# Nanobody mutations at the surface of a NIPSNAP domain-containing protein

The nanobody covered a largely helical surface of its target, a NIPSNAP domain-containing protein, and extended to a loop and a strand. Alanine, methionine and proline offered nonpolar contacts alongside polar and charged side chains. All structures and binding changes described here were computed, and none was confirmed by measurement.

Target sequence: MLHQLRIYEIFERNKAAFHARFRDHAARIMARHGFKIVAMWETRSATRTEFAYILAWPDAETKAARWASFMADPEWTEIKRVTAIEHGDLVGAIEDRLMVLTDYSPRL

Starting nanobody: QLQLVESGGGLVQAGGSMRLSCAASRNIGDFEVGWHRQAPGKQRELVAQIYLTHIVYADSVKGRFTISRDNTKNTVYLQMNSLKVEDTAVYYCAAWEDSKESWYWGQGTQVTVSS

Predicted structure:
Amino acid sequence: MLHQLRIYEIFERNKAAFHARFRDHAARIMARHGFKIVAMWETRSATRTEFAYILAWPDAETKAARWASFMADPEWTEIKRVTAIEHGDLVGAIEDRLMVLTDYSPRL
Amino acid sequence: QLQLVESGGGLVQAGGSMRLSCAASRNIGDFEVGWHRQAPGKQRELVAQIYLTHIVYADSVKGRFTISRDNTKNTVYLQMNSLKVEDTAVYYCAAWEDSKESWYWGQGTQVTVSS
């Protein structure tokens, strides 16, 4: 079992559009491709707002295959195109970490 | 910071073939890359895209068009066979960089299929 942490800088001017795209489209399409979202958070600092989420994967091969099928999804391609026309880029910096749960951790 | 330049468009008879090329200014092997088209009075639509080993075609072009890429030349191709009048459109090369969630587009190349 692997976990994947993703952290996006989200621009305040586009925060509502980011959440709408993720809530109404990305999460549903990810589910169609077998993504298992553990949780999603928003956090804020003095300098930026962040969206963080954790995915659960059985192994790295499944993660790579499911990400590839999601990225190739033509519905997702169209949503990305339309939102970029309306709002420009919704995110800035992106962090991506592959993690192994320690054996003393609570179960996720 | 990424430039995409399409070439290879022009006039072709129905039933003919044409190959489009999209030259990228740097390596795009990790990008989702593809071709979109826009016919007069219509919305832009996905024609074909490739990400790693995954290839997707619009239903209207399956069996007639083939997307490919040569990462050593930073170039994406669209081979179009058995062309129809309804394939007439401006064809755009597009690349999505997931690590920045950003699109890059070329200027477009006109394909005109005459009957």
């Amino acid at each position: 079992m692997l976990h994947q942490l993703r952290i996006y800088e989200i621009f305040e001017r586009n925060k509502a559009a980011f959440h709408a795209r993720f809530r109404d489209h990305a999460a549903r399409i990810m589910a169609r491709h077998g993504f298992k979202i553990v949780a999603m958070w928003e956090t804020r600092s003095a300098t930026r707002t962040e969206f963080a989420y954790i995915l659960a994967w059985p192994d790295a091969e499944t993660k790579a295959a499911r990400w590839a099928s999601f990225m190739a999804d033509p519905e997702w391609t169209e949503i990305k195109r339309v939102t970029a026309i309306e709002h420009g880029d919704l995110v800035g910096a992106i962090e991506d970490r592959l993690m192994v749960l320690t054996d003393y951790s609570p179960r996720l | 910071q990424l430039q995409l330049v399409e070439s290879g468009g022009g006039l072709v008879q129905a039933g003919g073939s044409m190959r489009l090329s999209c030259a990228a200014s740097r390596n795009i092997g990790d990008f989702e890359v593809g071709w979109h088209r826009q016919a007069p009075g219509k919305q832009r639509e996905l024609v074909a895209q490739i990400y790693l080993t995954h290839i997707v075609y619009a239903d209207s072009v399956k069996g007639r068009f083939t997307i490919s890429r040569d990462n050593t030349k930073n170039t994406v191709y669209l081979q179009m066979n058995s062309l129809k009048v309804e394939d007439t459109a401006v064809y755009y090369c597009a690349a999505w960089e997931d690590s920045k969630e950003s699109w890059y587009w070329g200027q477009g190349t006109q394909v005109t299929v005459s009957s």

Numbering is sequential along each chain and follows no antibody scheme. All mutations were in the nanobody, and each mutant was compared with the baseline, the best design up to that point.

## Q49E

Gln49 in CDR2 hydrogen-bonded to the target's Ala72 backbone and to Thr77, against which it also packed. The calculation strongly disfavored Q49E. No reliable pose emerged, possibly because glutamate cannot donate a hydrogen bond as the amide does.

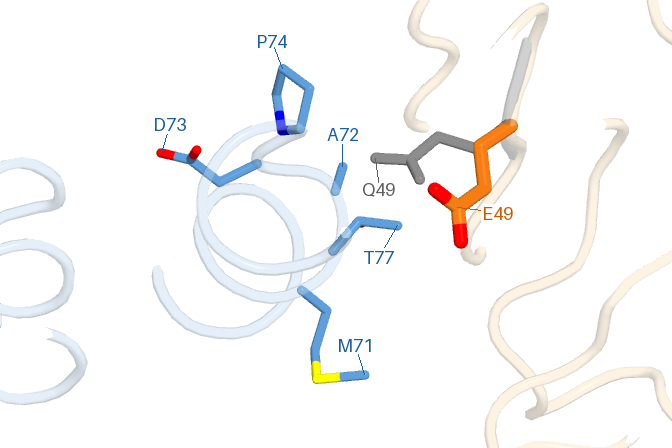
Q49E laid onto the baseline pose, with the old side chain gray, the new one orange and target residues, including Ala72 and Thr77, blue. In every panel, a dashed line is a polar contact in that particular model; the text goes by what most predictions agree on, which may be fewer bonds.

## H54S

H54S shortened His54 in CDR2, which rested on target Ala68, Ser69 and Ala72. The mutant was predicted to bind far worse. Its placement was uncertain, and serine was probably too small to cover this helical patch.

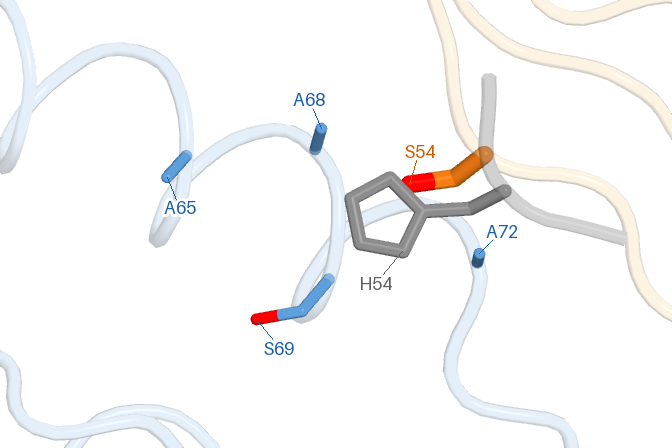
H54S beside target Ala68, Ser69 and Ala72.

## Y51F and H54I

Y51F removed the hydroxyl of CDR2 Tyr51, which lay against target Ala68 and Met71, while H54I replaced the ring over Ala68, Ser69 and Ala72. Predicted binding was much worse. The complex could not be modelled confidently, and the effects of losing the hydroxyl and the imidazole could not be separated.

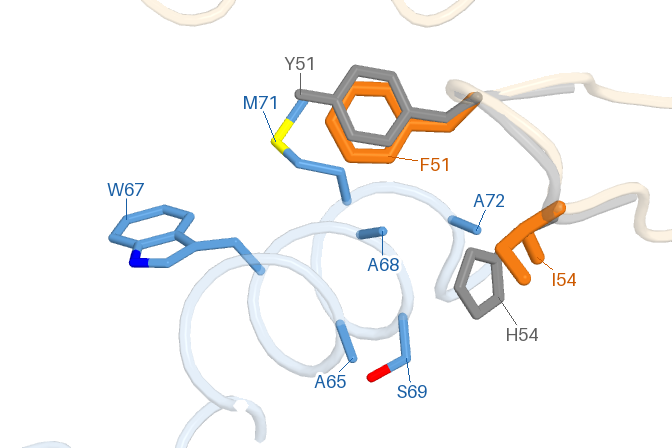
Y51F and H54I laid onto the baseline pose near target Ala68, Met71 and Ala72.

## S102R

Ser102 in CDR3 hydrogen-bonded to Asp89 in a target loop. S102R was favored by the calculation and entered the baseline. Arginine formed a salt bridge with the same aspartate, suggesting that a complementary charge suited it better than a neutral hydroxyl.

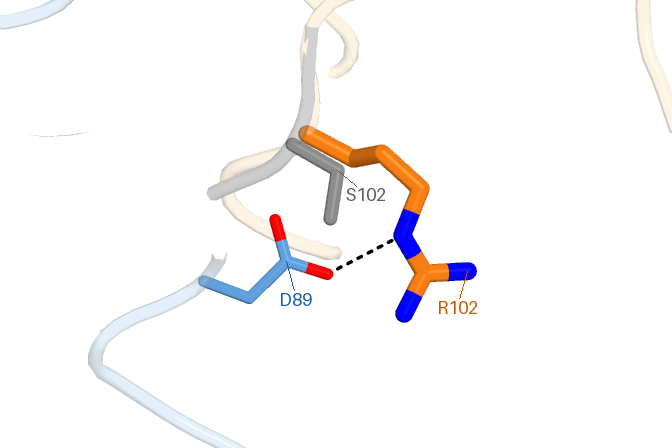
S102R beside target Asp89.

## Q49K and W96N

Q49K replaced the amide bonded to target Ala72 and Thr77, and W96N removed a CDR3 indole packed against target Met71 and Lys80. This pair was heavily disfavored by the calculation. No dependable pose was found, and disrupted hydrogen bonding, lost packing or both could have been responsible.

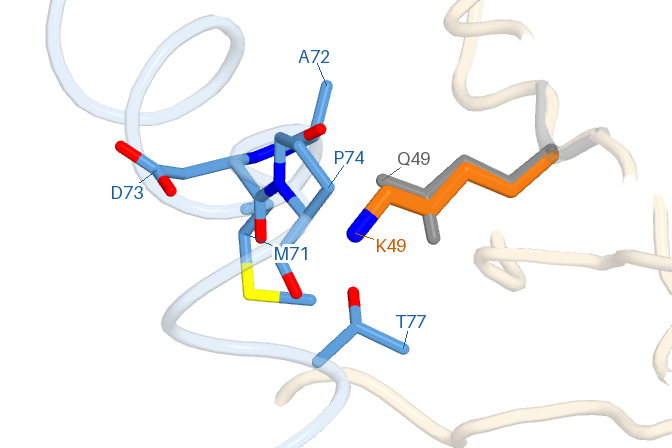
Q49K laid onto the baseline pose near target Ala72 and Thr77.

## H54M

H54M put a flexible chain in place of the ring covering target Ala68, Ser69 and Ala72. Binding was predicted to be far worse. Methionine still reached Ala68 and Ser69 but not Ala72, and nanobody Glu32 lost its hydrogen bond to target Thr77. As with serine, incomplete coverage of the patch was a plausible cause.

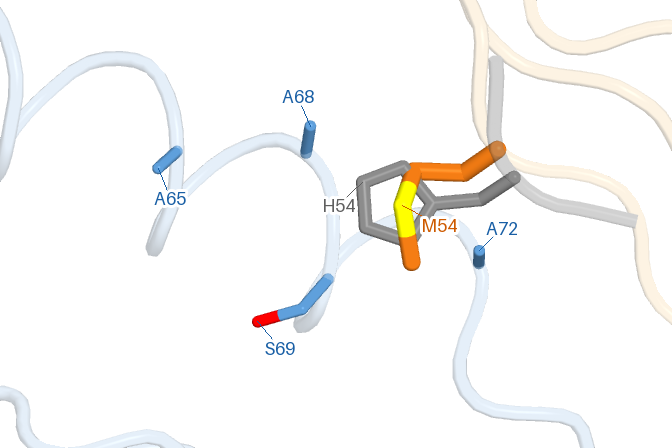
H54M beside target Ala68, Ser69 and Ala72.

## K100V and W103T

K100V and W103T both altered CDR3. Lys100 only grazed target Val91 and Ile94, whereas Trp103 lay across target Thr77, Lys80 and Arg81 and hydrogen-bonded to the Lys80 backbone. The calculation disfavored the mutant by a wide margin and left its pose unresolved. Losing the indole seemed the likelier cause, although neither mutation was tested alone.

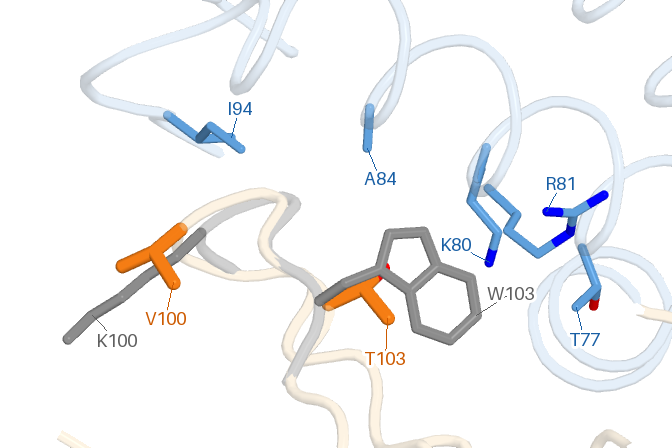
K100V and W103T laid onto the baseline pose near target Thr77, Lys80, Arg81 and Ile94.

## Q49Y

Q49Y introduced an aromatic ring where glutamine bonded to the target's Ala72 backbone and Thr77. Much worse binding was predicted, with no trustworthy pose. Together with Q49E, this suggested that the site required both the size and the hydrogen-bonding pattern of glutamine.

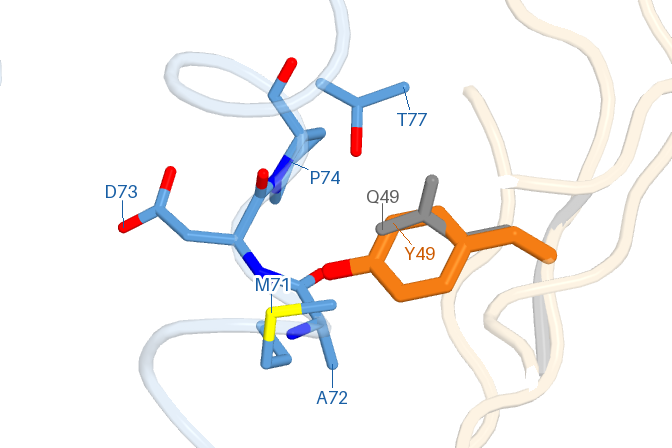
Q49Y laid onto the baseline pose near target Ala72 and Thr77.

## Y51L

Y51L exchanged the ring on target Ala68 and Met71 for a branched aliphatic group. It was strongly disfavored by the calculation. The new contacts could not be established, but hydrophobicity alone apparently did not substitute for tyrosine.

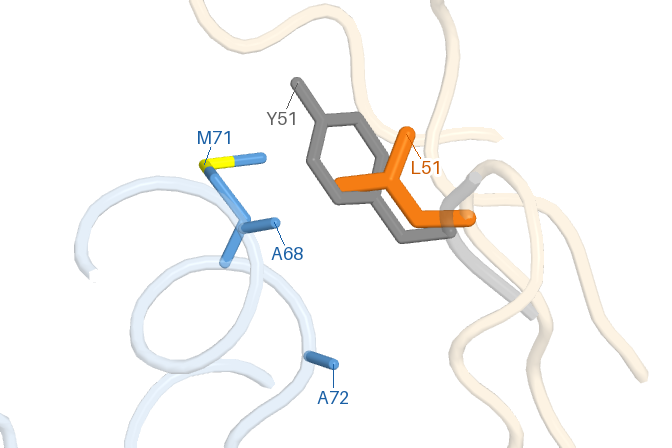
Y51L laid onto the baseline pose near target Ala68 and Met71.

## E101W

Glu101 in CDR3 formed a salt bridge with target Arg21 and packed against Val91 and Ile94. The E101W mutant was predicted to bind far worse and could not be placed reliably. Tryptophan removed the charge that paired with Arg21 and may also have crowded the site.

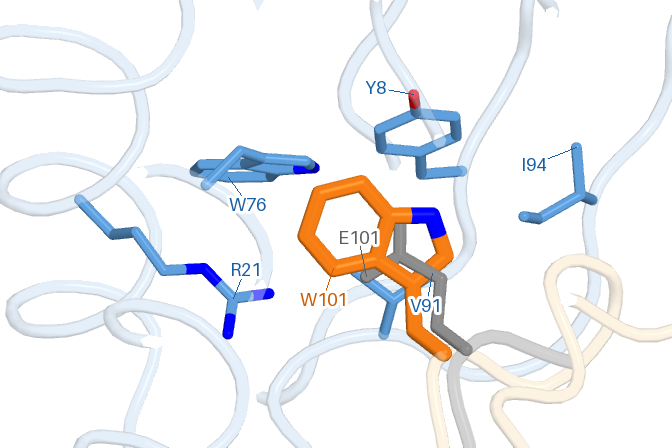
E101W beside target Arg21, Val91 and Ile94.

## W96N

W96N, now alone, removed the indole from target Met71 and Lys80. This sufficed for a large loss in predicted binding, without a well-defined pose. A small polar amide probably could not replace the broad ring against these long side chains.

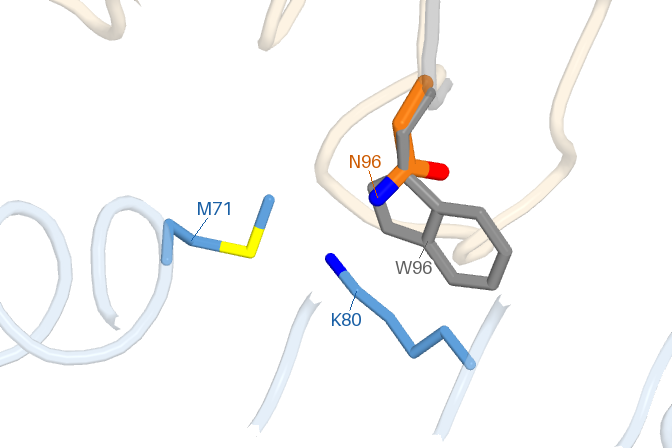
W96N laid onto the baseline pose near target Met71 and Lys80.

## Q49K and H54A

Q49K and H54A changed CDR2 residues that both met target Ala72, Gln49 by hydrogen bonding and His54 by packing. The calculation sharply disfavored the combination and gave no credible pose. Both positions had been sensitive to single mutations, so either change might have contributed.

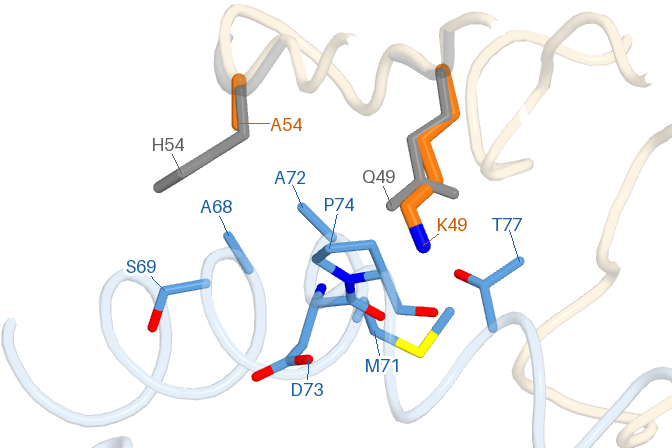
Q49K and H54A laid onto the baseline pose near target Ala68, Ala72 and Thr77.

## E101D

E101D shortened the acidic side chain that contacted target Arg21, Val91 and Ile94. Predicted to bind better, this mutant became the baseline, retaining S102R. Asp101 kept the salt bridge and the Val91 contact but left Ile94. Nanobody Arg102 gained packing against target Asp89 and a hydrogen bond to the Val91 backbone, so the shorter acid may have let CDR3 settle closer.

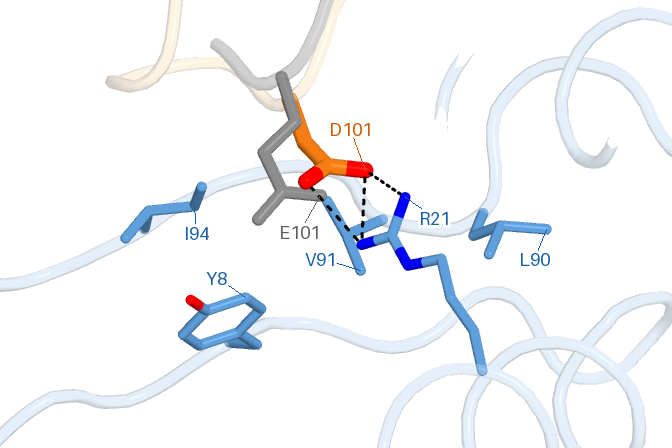
E101D beside target Arg21, Val91 and Ile94.

## E32L

Glu32 in CDR1 hydrogen-bonded to target Thr77 and formed a salt bridge with Lys80. With E32L, predicted binding was far worse and the pose uncertain. Leucine could make neither polar interaction, a loss that apparently went uncompensated in this background.

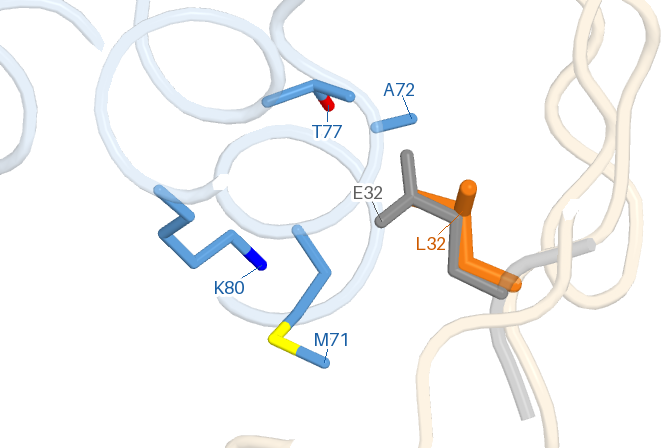
E32L beside target Thr77 and Lys80.

## Y51D

Y51D placed a short acid where tyrosine contacted target Ala68 and Met71. The calculation strongly disfavored it, yielding no convincing pose. Like leucine, aspartate lacked the ring, and its charge probably suited this nonpolar patch poorly.

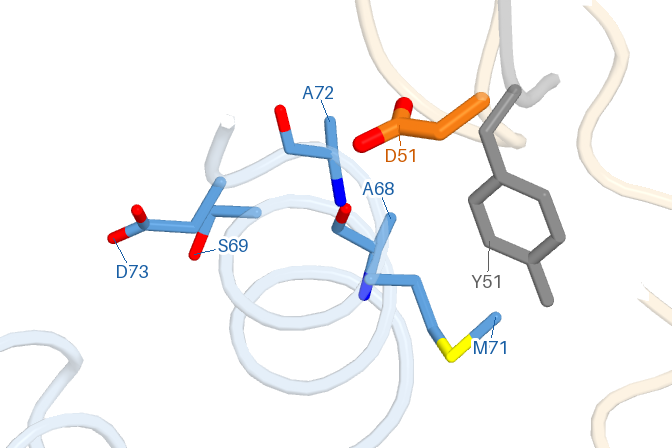
Y51D laid onto the baseline pose near target Ala68 and Met71.

## E32L and V56Y

E32L again removed the acid engaging target Thr77 and Lys80, while V56Y enlarged a CDR2 residue resting on target Pro74. The pair was favored by the calculation and carried forward. Leu32 only brushed target Met71, Thr77 and Lys80, and Tyr56 packed on Pro74. Framework Leu46 gained contact with target Thr77, while nanobody Arg102 lost its hydrogen bond to target Val91.

Since E32L alone had been disfavored against the same baseline, V56Y made the difference when Leu32 was present, although it was never tested alone. Aromatic rings often stack well on proline, but the contacts did not fully explain the reversal.

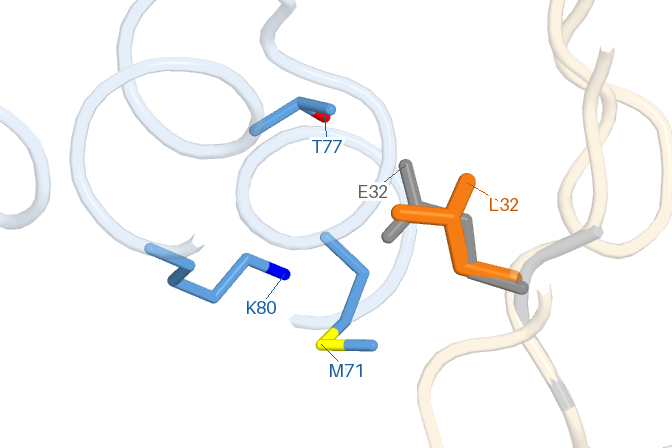
E32L in the double mutant, beside target Met71, Thr77 and Lys80.

## E32L, V56Y, E101D and S102R together

The best design carried these four mutations and was predicted to bind far better than the starting nanobody, with a confidently modelled interface.

Final nanobody: QLQLVESGGGLVQAGGSMRLSCAASRNIGDFLVGWHRQAPGKQRELVAQIYLTHIYYADSVKGRFTISRDNTKNTVYLQMNSLKVEDTAVYYCAAWEDSKDRWYWGQGTQVTVSS

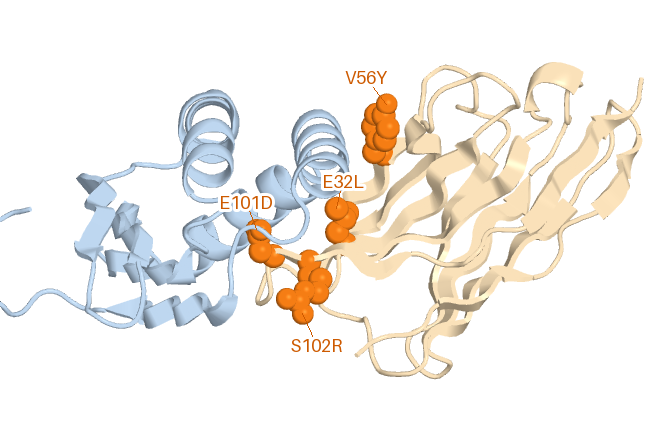
The final complex, with the target pale blue, the nanobody pale orange and side chains differing from the start as orange spheres.

Over the target's helices, the predictions favored a nanobody with an amide at position 49, bonded to Ala72 and Thr77, amid aromatic side chains. Tyr51 and His54 covered the target patch from Ala68 to Ala72, Trp96 covered Met71 and Lys80, and Trp103, changed only in a pair, spanned Thr77, Lys80 and Arg81. Leucine at 32 was favored only alongside Tyr56 on target Pro74.

In CDR3, the predictions favored complementary charges: a short acid at 101 for target Arg21 and arginine at 102 for target Asp89. They argued against charge or bulk at 49, nonaromatic replacements at 51, 54 and 96, and a large neutral ring in place of the acid at 101.